# Fitting a helical minibinder to a Streptomyces protein

An exposed nonpolar patch is awkward to bind: a partner has to cover it without stranding the charges and backbone groups around it, which lose their water as the surfaces meet. This site posed that problem, with hydrophobic strand and helix residues bordered by loops and arginines.

The target was a Streptomyces protein containing a pyrroline-5-carboxylate reductase dimerization domain: MANRSATVIRAVRPQDRAEALAGLQVADDRVVVRVIAGVGISEVRQTLATSAPIVRAIPLPTVREPCSVTVTYPSHPIPDGLFDRLGGALPVADEAAFNVFSALTGTLTTHYWYLATLSDWAARQGIPSEEAERYVRSLFQGVGRSLGDGTRSLQQLAGDHETPYGSNERIRTTWFDTANTETLTKALDAHLAHLT

The starting design was an 82-residue minibinder: SREREEFLAIQKDFLDTFLDVLADGEENGFTQEIYEELEGNAIIVQLMYYYVVDSGEFTEDEIAIAEAYEVDAREKYEAALQ

All structures and binding changes here were computational predictions, not observations.

The binder's first helix lay against the target's Thr7, Ile9, Val33 and Leu82. Its second reached across the target's Leu86 to the loop from Leu60 to Arg64. Each variant was compared with the parent sequence, meaning the best design up to that point.

## 1. Y50R

The binder's Tyr50, in the second helix, rested against the target's Thr62 and Arg64. The complex with Y50R was predicted to be tighter than the starting one, and the change was kept.

Arg50 found no lasting partner. Elsewhere, the binder's Asp24 and Glu37 formed salt bridges with the target's Arg4, while a few other contacts lapsed. The local contacts did not explain the gain.

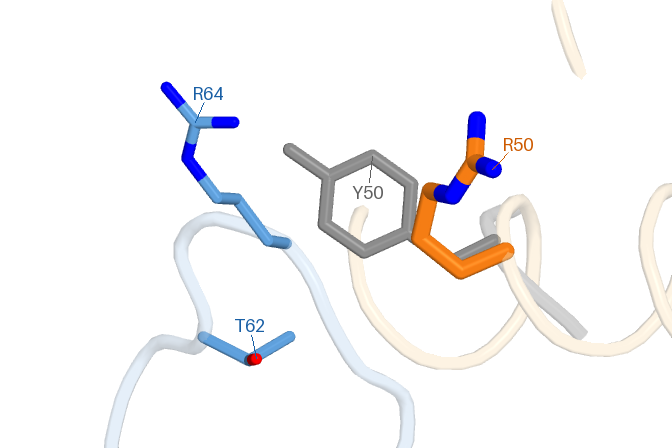
Y50R beside the target's Thr62 and Arg64, with the old side chain gray, the new one orange and target residues blue. Here and below, any dashes link polar atoms that lie close in one sampled model; a bond that most other predictions lack is treated as absent in the text.

## 2. Q32E+A42Y+L47K

In the second helix, Gln32 and Ala42 had no stable target contacts, while Leu47 touched the target's Thr62, Ser68 and Leu86. Versus the parent sequence, Q32E+A42Y+L47K was modelled to bind better, and all three changes were carried forward.

The binder shifted. Lys47 lay against the target's Pro59, Val63 and Leu86, hydrogen bonding to Ser68 and to the backbone of Leu60 and Ser68. Glu32 grazed the target's His194, and Tyr42 remained free. Lysine plausibly suited this spot because its carbon chain can cover nonpolar surface while its amine reaches backbone carbonyls, though this variant could not apportion credit.

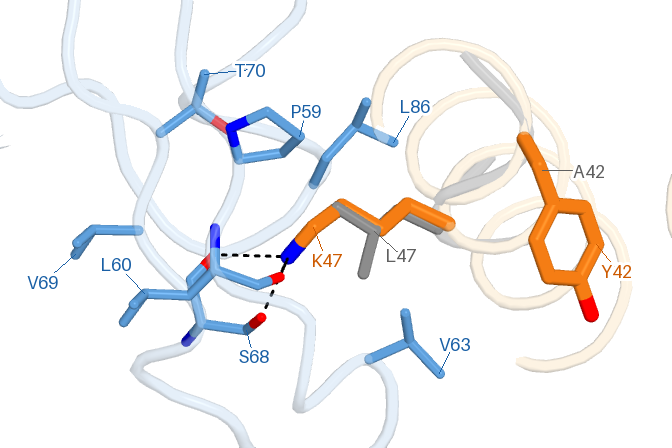
L47K and A42Y, with the target's Pro59, Leu60, Val63, Ser68 and Leu86.

## 3. D20E+K47R+R50Y

The binder's Asp20, in the first helix, hydrogen bonded through its backbone to the target's Arg17. Lys47 held its loop contacts, and Arg50 sat near the like charge of the target's Arg64. For D20E+K47R+R50Y, the prediction was essentially no change, so the parent sequence stayed.

Glu20 hydrogen bonded to the target's Ser5, and Tyr50 covered its Val63 and Arg64. Arg47 bonded to the target's Thr70 and the backbone of Leu60, Thr62, Ser68 and Val69, but no longer touched Pro59. Gains and losses may have cancelled.

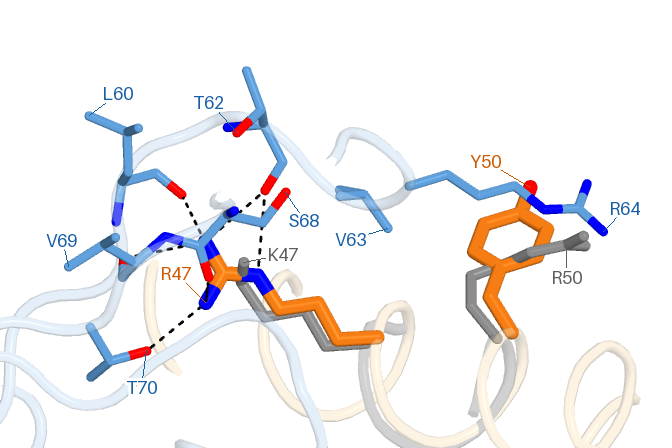
K47R and R50Y, with the target's Leu60, Thr62, Val63, Arg64, Ser68, Val69 and Thr70.

## 4. I10V

Ile10, in the binder's first helix, leaned on the target's Ile9. I10V left predicted binding about unchanged and was not kept.

The shorter valine only brushed the target's Leu82, while the binder's Thr17 and Glu33 gained polar contacts. The Ile9 contact was apparently minor, or its loss was offset.

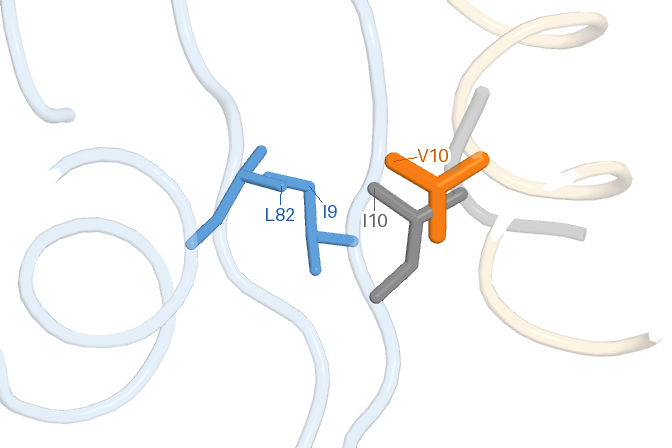
I10V with the target's Ile9 and Leu82.

## 5. F14V+E37N+K47L

Phe14, in the first helix, touched the target's Val33. Glu37, in the second, paired with the target's Arg34 and touched Ile36, while Lys47 bonded to the loop backbone. The computed consequence of F14V+E37N+K47L was a large loss, and the variant was dropped.

The binder moved, with Val14 meeting the target's Thr7 and Asn37 trading the salt bridge for a hydrogen bond to Ser5's backbone. Leu47 kept only the target's Leu86. An aromatic ring, a salt bridge and backbone hydrogen bonds had gone together, so any could have been responsible.

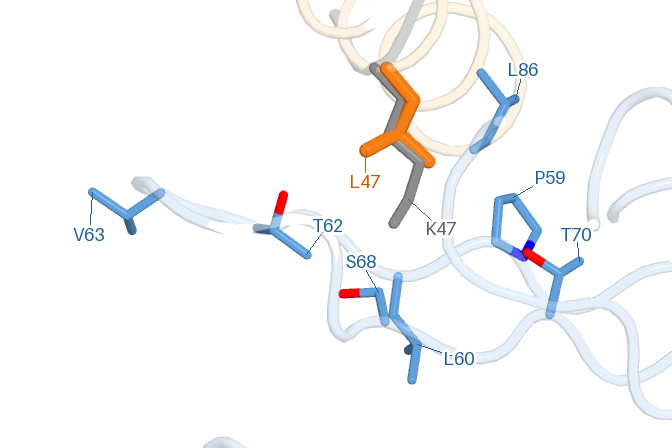
K47L with the target's Pro59, Leu60, Val63, Ser68 and Leu86.

## 6. R50Y

The binder's Arg50 still sat close to the target's Arg64. The complex bearing R50Y was likely tighter according to the model, and this variant became the parent sequence.

Tyr50 lay against the target's Val63 and Arg64. The binder shifted, bringing its Asp20 against the target's Ser5 and its Glu32 against His194. Replacing charge repulsion with a ring probably helped, but only in context: arginine had been preferred alongside Leu47 in variant 1, and tyrosine brought no net gain alongside Glu20 and Arg47 in variant 3.

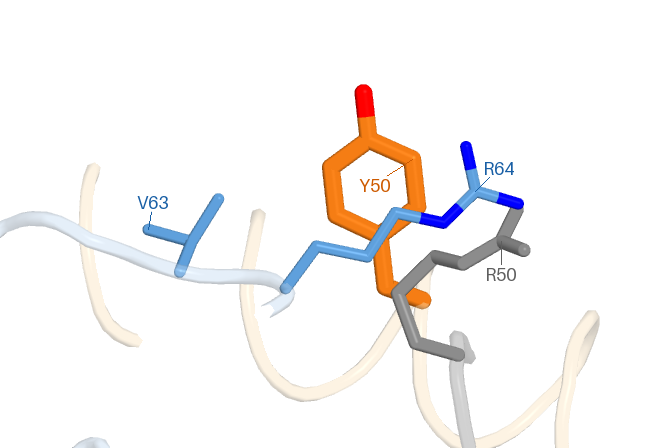
R50Y with the target's Val63 and Arg64.

## 7. Y51W

Tyr51, in the second helix, covered the target's Arg85 and Leu86. Versus the parent sequence, Y51W was expected to bind about equally well, and it was set aside.

Trp51 kept both contacts and hydrogen bonded to the backbone of the target's Arg85, but the binder's Phe7 lost touch with the target's Leu86. Either ring seemed adequate here.

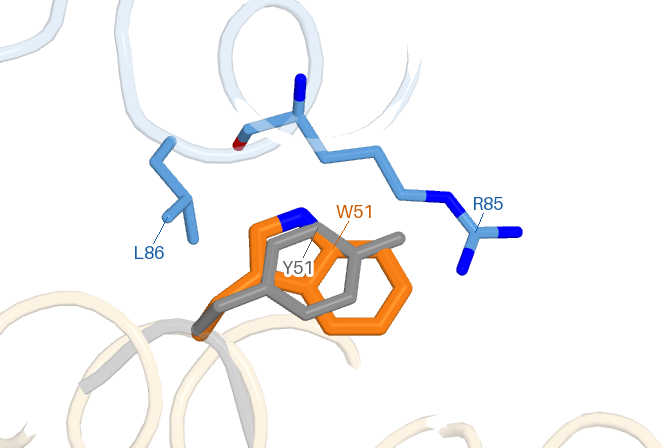
Y51W with the target's Arg85 and Leu86.

## 8. Y50W

The binder's Tyr50 rested on the target's Val63 and Arg64. Y50W brought no real change in the prediction, so tyrosine stayed.

Trp50 touched the same residues, suggesting that the larger ring found little more to cover.

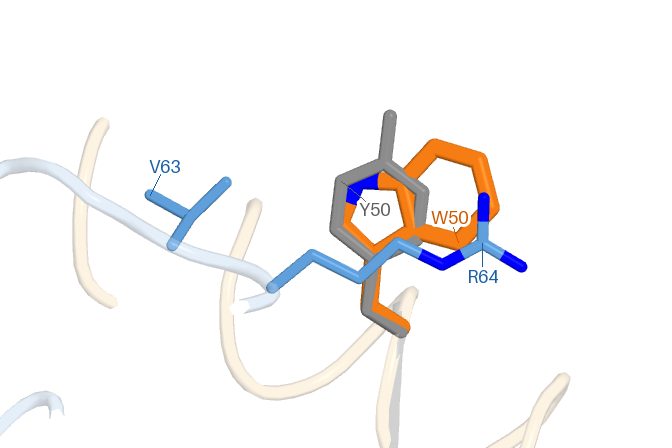
Y50W with the target's Val63 and Arg64.

## 9. F14N

The binder's Phe14 now nestled among the target's Thr7, Ile9, Val33 and Leu82. F14N greatly weakened predicted binding and was discarded.

Asn14 hardly reached the target's Thr7, and the binder's Thr17 lost its hydrogen bonds to that residue. A small polar amide presumably could not cover this mostly hydrophobic patch. The poor showing of the Val14 variant was consistent with a need for bulk too.

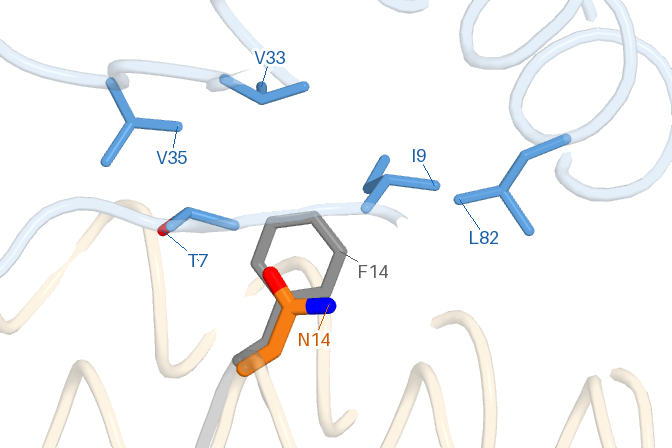
F14N with the target's Thr7, Ile9, Val33, Val35 and Leu82.

## 10. R2S

Arg2, at the start of the binder's first helix, skimmed the target's Val12 and Arg17. The modelled consequence of R2S was no appreciable difference, and the parent sequence stood.

Ser2 had no persistent contact, suggesting that the arginine had contributed little.

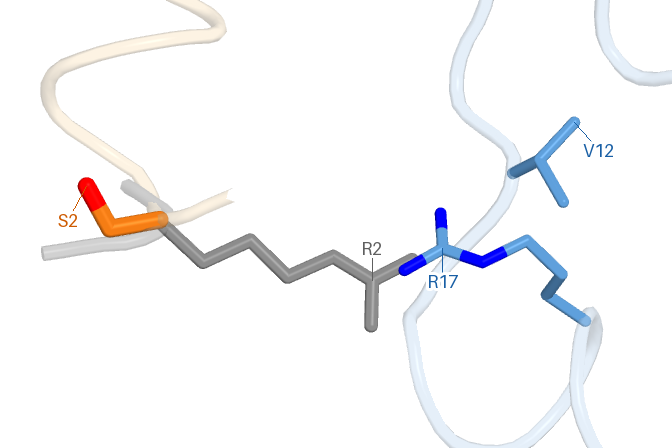
R2S with the target's Val12 and Arg17.

## 11. R2Q

The same Arg2, loosely touching the target's Val12 and Arg17, became glutamine. The predicted complex with R2Q was about as tight as before, so arginine remained.

Gln2 just brushed the target's Arg17. Neither charge nor length seemed to matter at this edge.

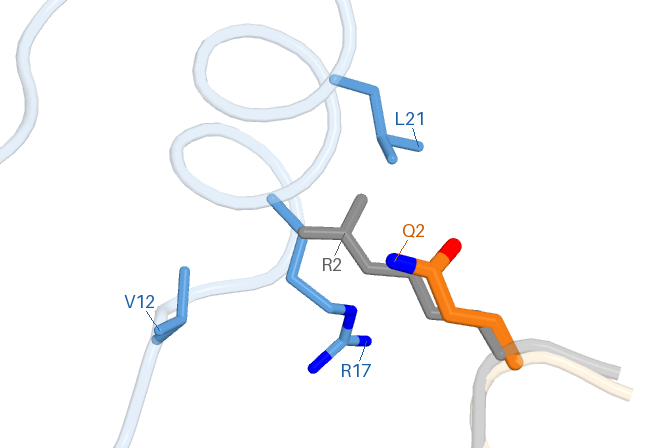
R2Q with the target's Val12, Arg17 and Leu21.

## 12. D20A

The binder's Asp20 touched and hydrogen bonded to the target's Ser5. Versus the parent sequence, D20A was computed to bind equally well, and it was not adopted.

Ala20 made no lasting contact. A peripheral hydrogen bond competes with water, which may be why losing it cost so little.

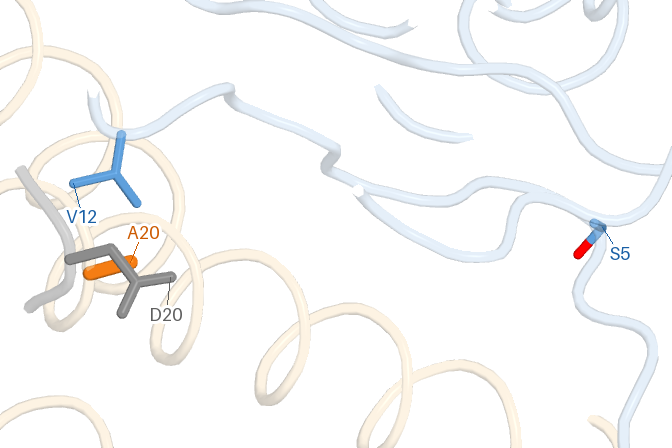
D20A with the target's Ser5 and Val12.

## 13. K47N

The binder's Lys47 spanned the target's Pro59, Val63 and Leu86, hydrogen bonding to Leu60 and Ser68. The prediction for K47N was a large regression, and lysine stayed.

Asn47 retained only the bond to the backbone of the target's Leu60, and the binder's Glu32 lost the target's His194. Reach and positive charge probably both mattered. The Lys47 and Arg47 variants fared well, whereas the Asn47 variant and the return to leucine did not, although only asparagine was tested alone.

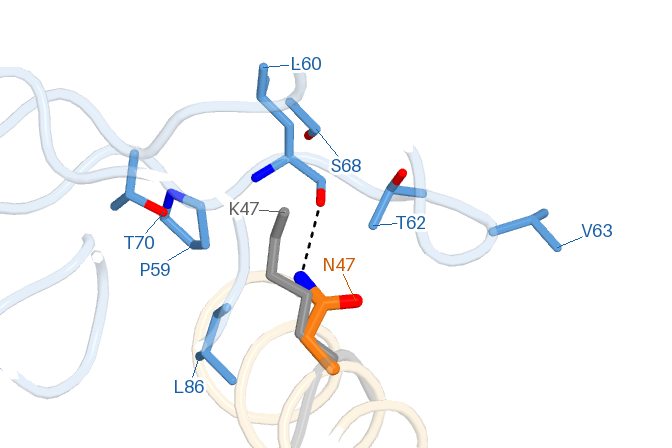
K47N with the target's Pro59, Leu60, Val63, Ser68 and Leu86.

## 14. F7P+D13W+V21L

In the first helix, Phe7 covered the target's Leu82, Arg85 and Leu86. Asp13 grazed the target's Thr7 and Val8, and Val21 its Ser5. F7P+D13W+V21L sharply weakened modelled binding and was dropped.

Pro7 scarcely met the target's Arg85, Trp13 lay on its Ile9, and Leu21 had no stable partner. The binder shifted, pulling its Phe14 off the target's Thr7. Proline was the natural suspect, since it removed a ring and tends to disrupt helices, but it was not tested separately.

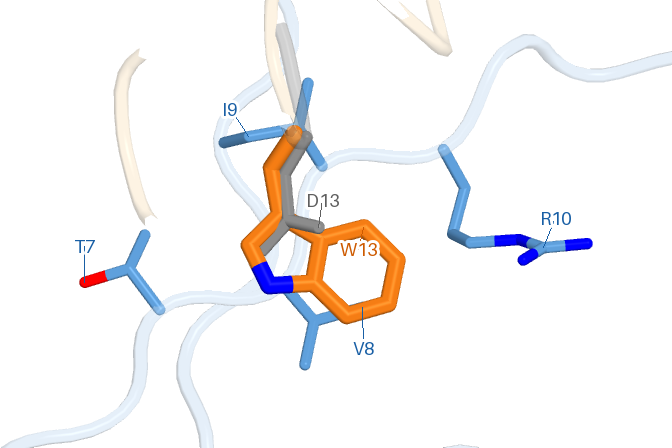
D13W with the target's Thr7, Val8, Ile9 and Arg10.

## 15. D24E

Asp24, late in the binder's first helix, touched the target's Asn3. D24E made no clear difference to computed binding and was not kept.

Glu24 only skimmed the target's Ala2. The terminal loop probably offered little to hold.

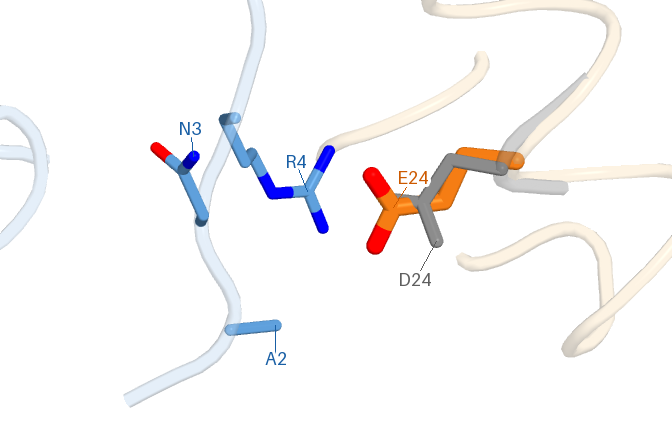
D24E with the target's Ala2, Asn3 and Arg4.

## What this target wants

The best design was variant 6, which differed from the start by Q32E+A42Y+L47K. It was predicted to bind far better, with a confidently modelled interface.

Its sequence was: SREREEFLAIQKDFLDTFLDVLADGEENGFTEEIYEELEGNYIIVQKMYYYVVDSGEFTEDEIAIAEAYEVDAREKYEAALQ

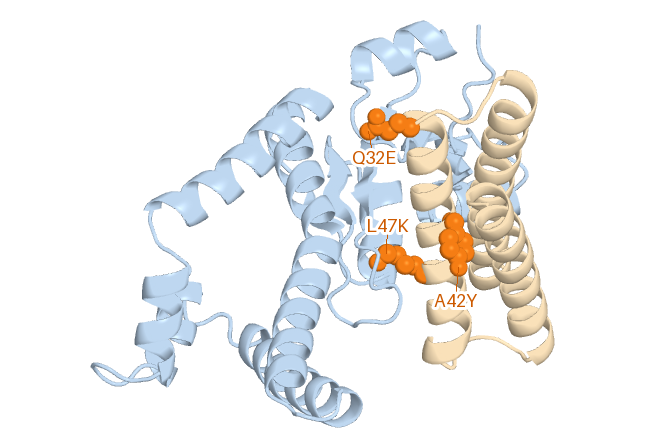
The final complex, with the target pale blue, the binder pale orange and side chains differing from the start as orange spheres.

The predictions favored two binder anchors, each supported by a single change. Position 14 wanted a large hydrophobic side chain, here phenylalanine, against the target's Thr7, Ile9, Val33 and Leu82. Position 47 wanted a long, positive one, lysine or possibly arginine, reaching the backbone of the target's Leu60 and Ser68.

With Lys47 present, the predictions favored an aromatic at binder position 50, against the target's Val63 and Arg64. Tyrosine and tryptophan served equally there and at 51. The binder's Phe7, Ile43, Ile44 and Met48 supplied further nonpolar cover, and its Glu33, Glu37 and Asp54 paired with the target's Arg4, Arg34 and Arg64, though none was tested individually. Binder positions 2, 10, 20 and 24 tolerated the changes tried.

The predictions argued against shrinking either anchor, against arginine at 50 alongside Lys47 and, less certainly, against proline in the first helix.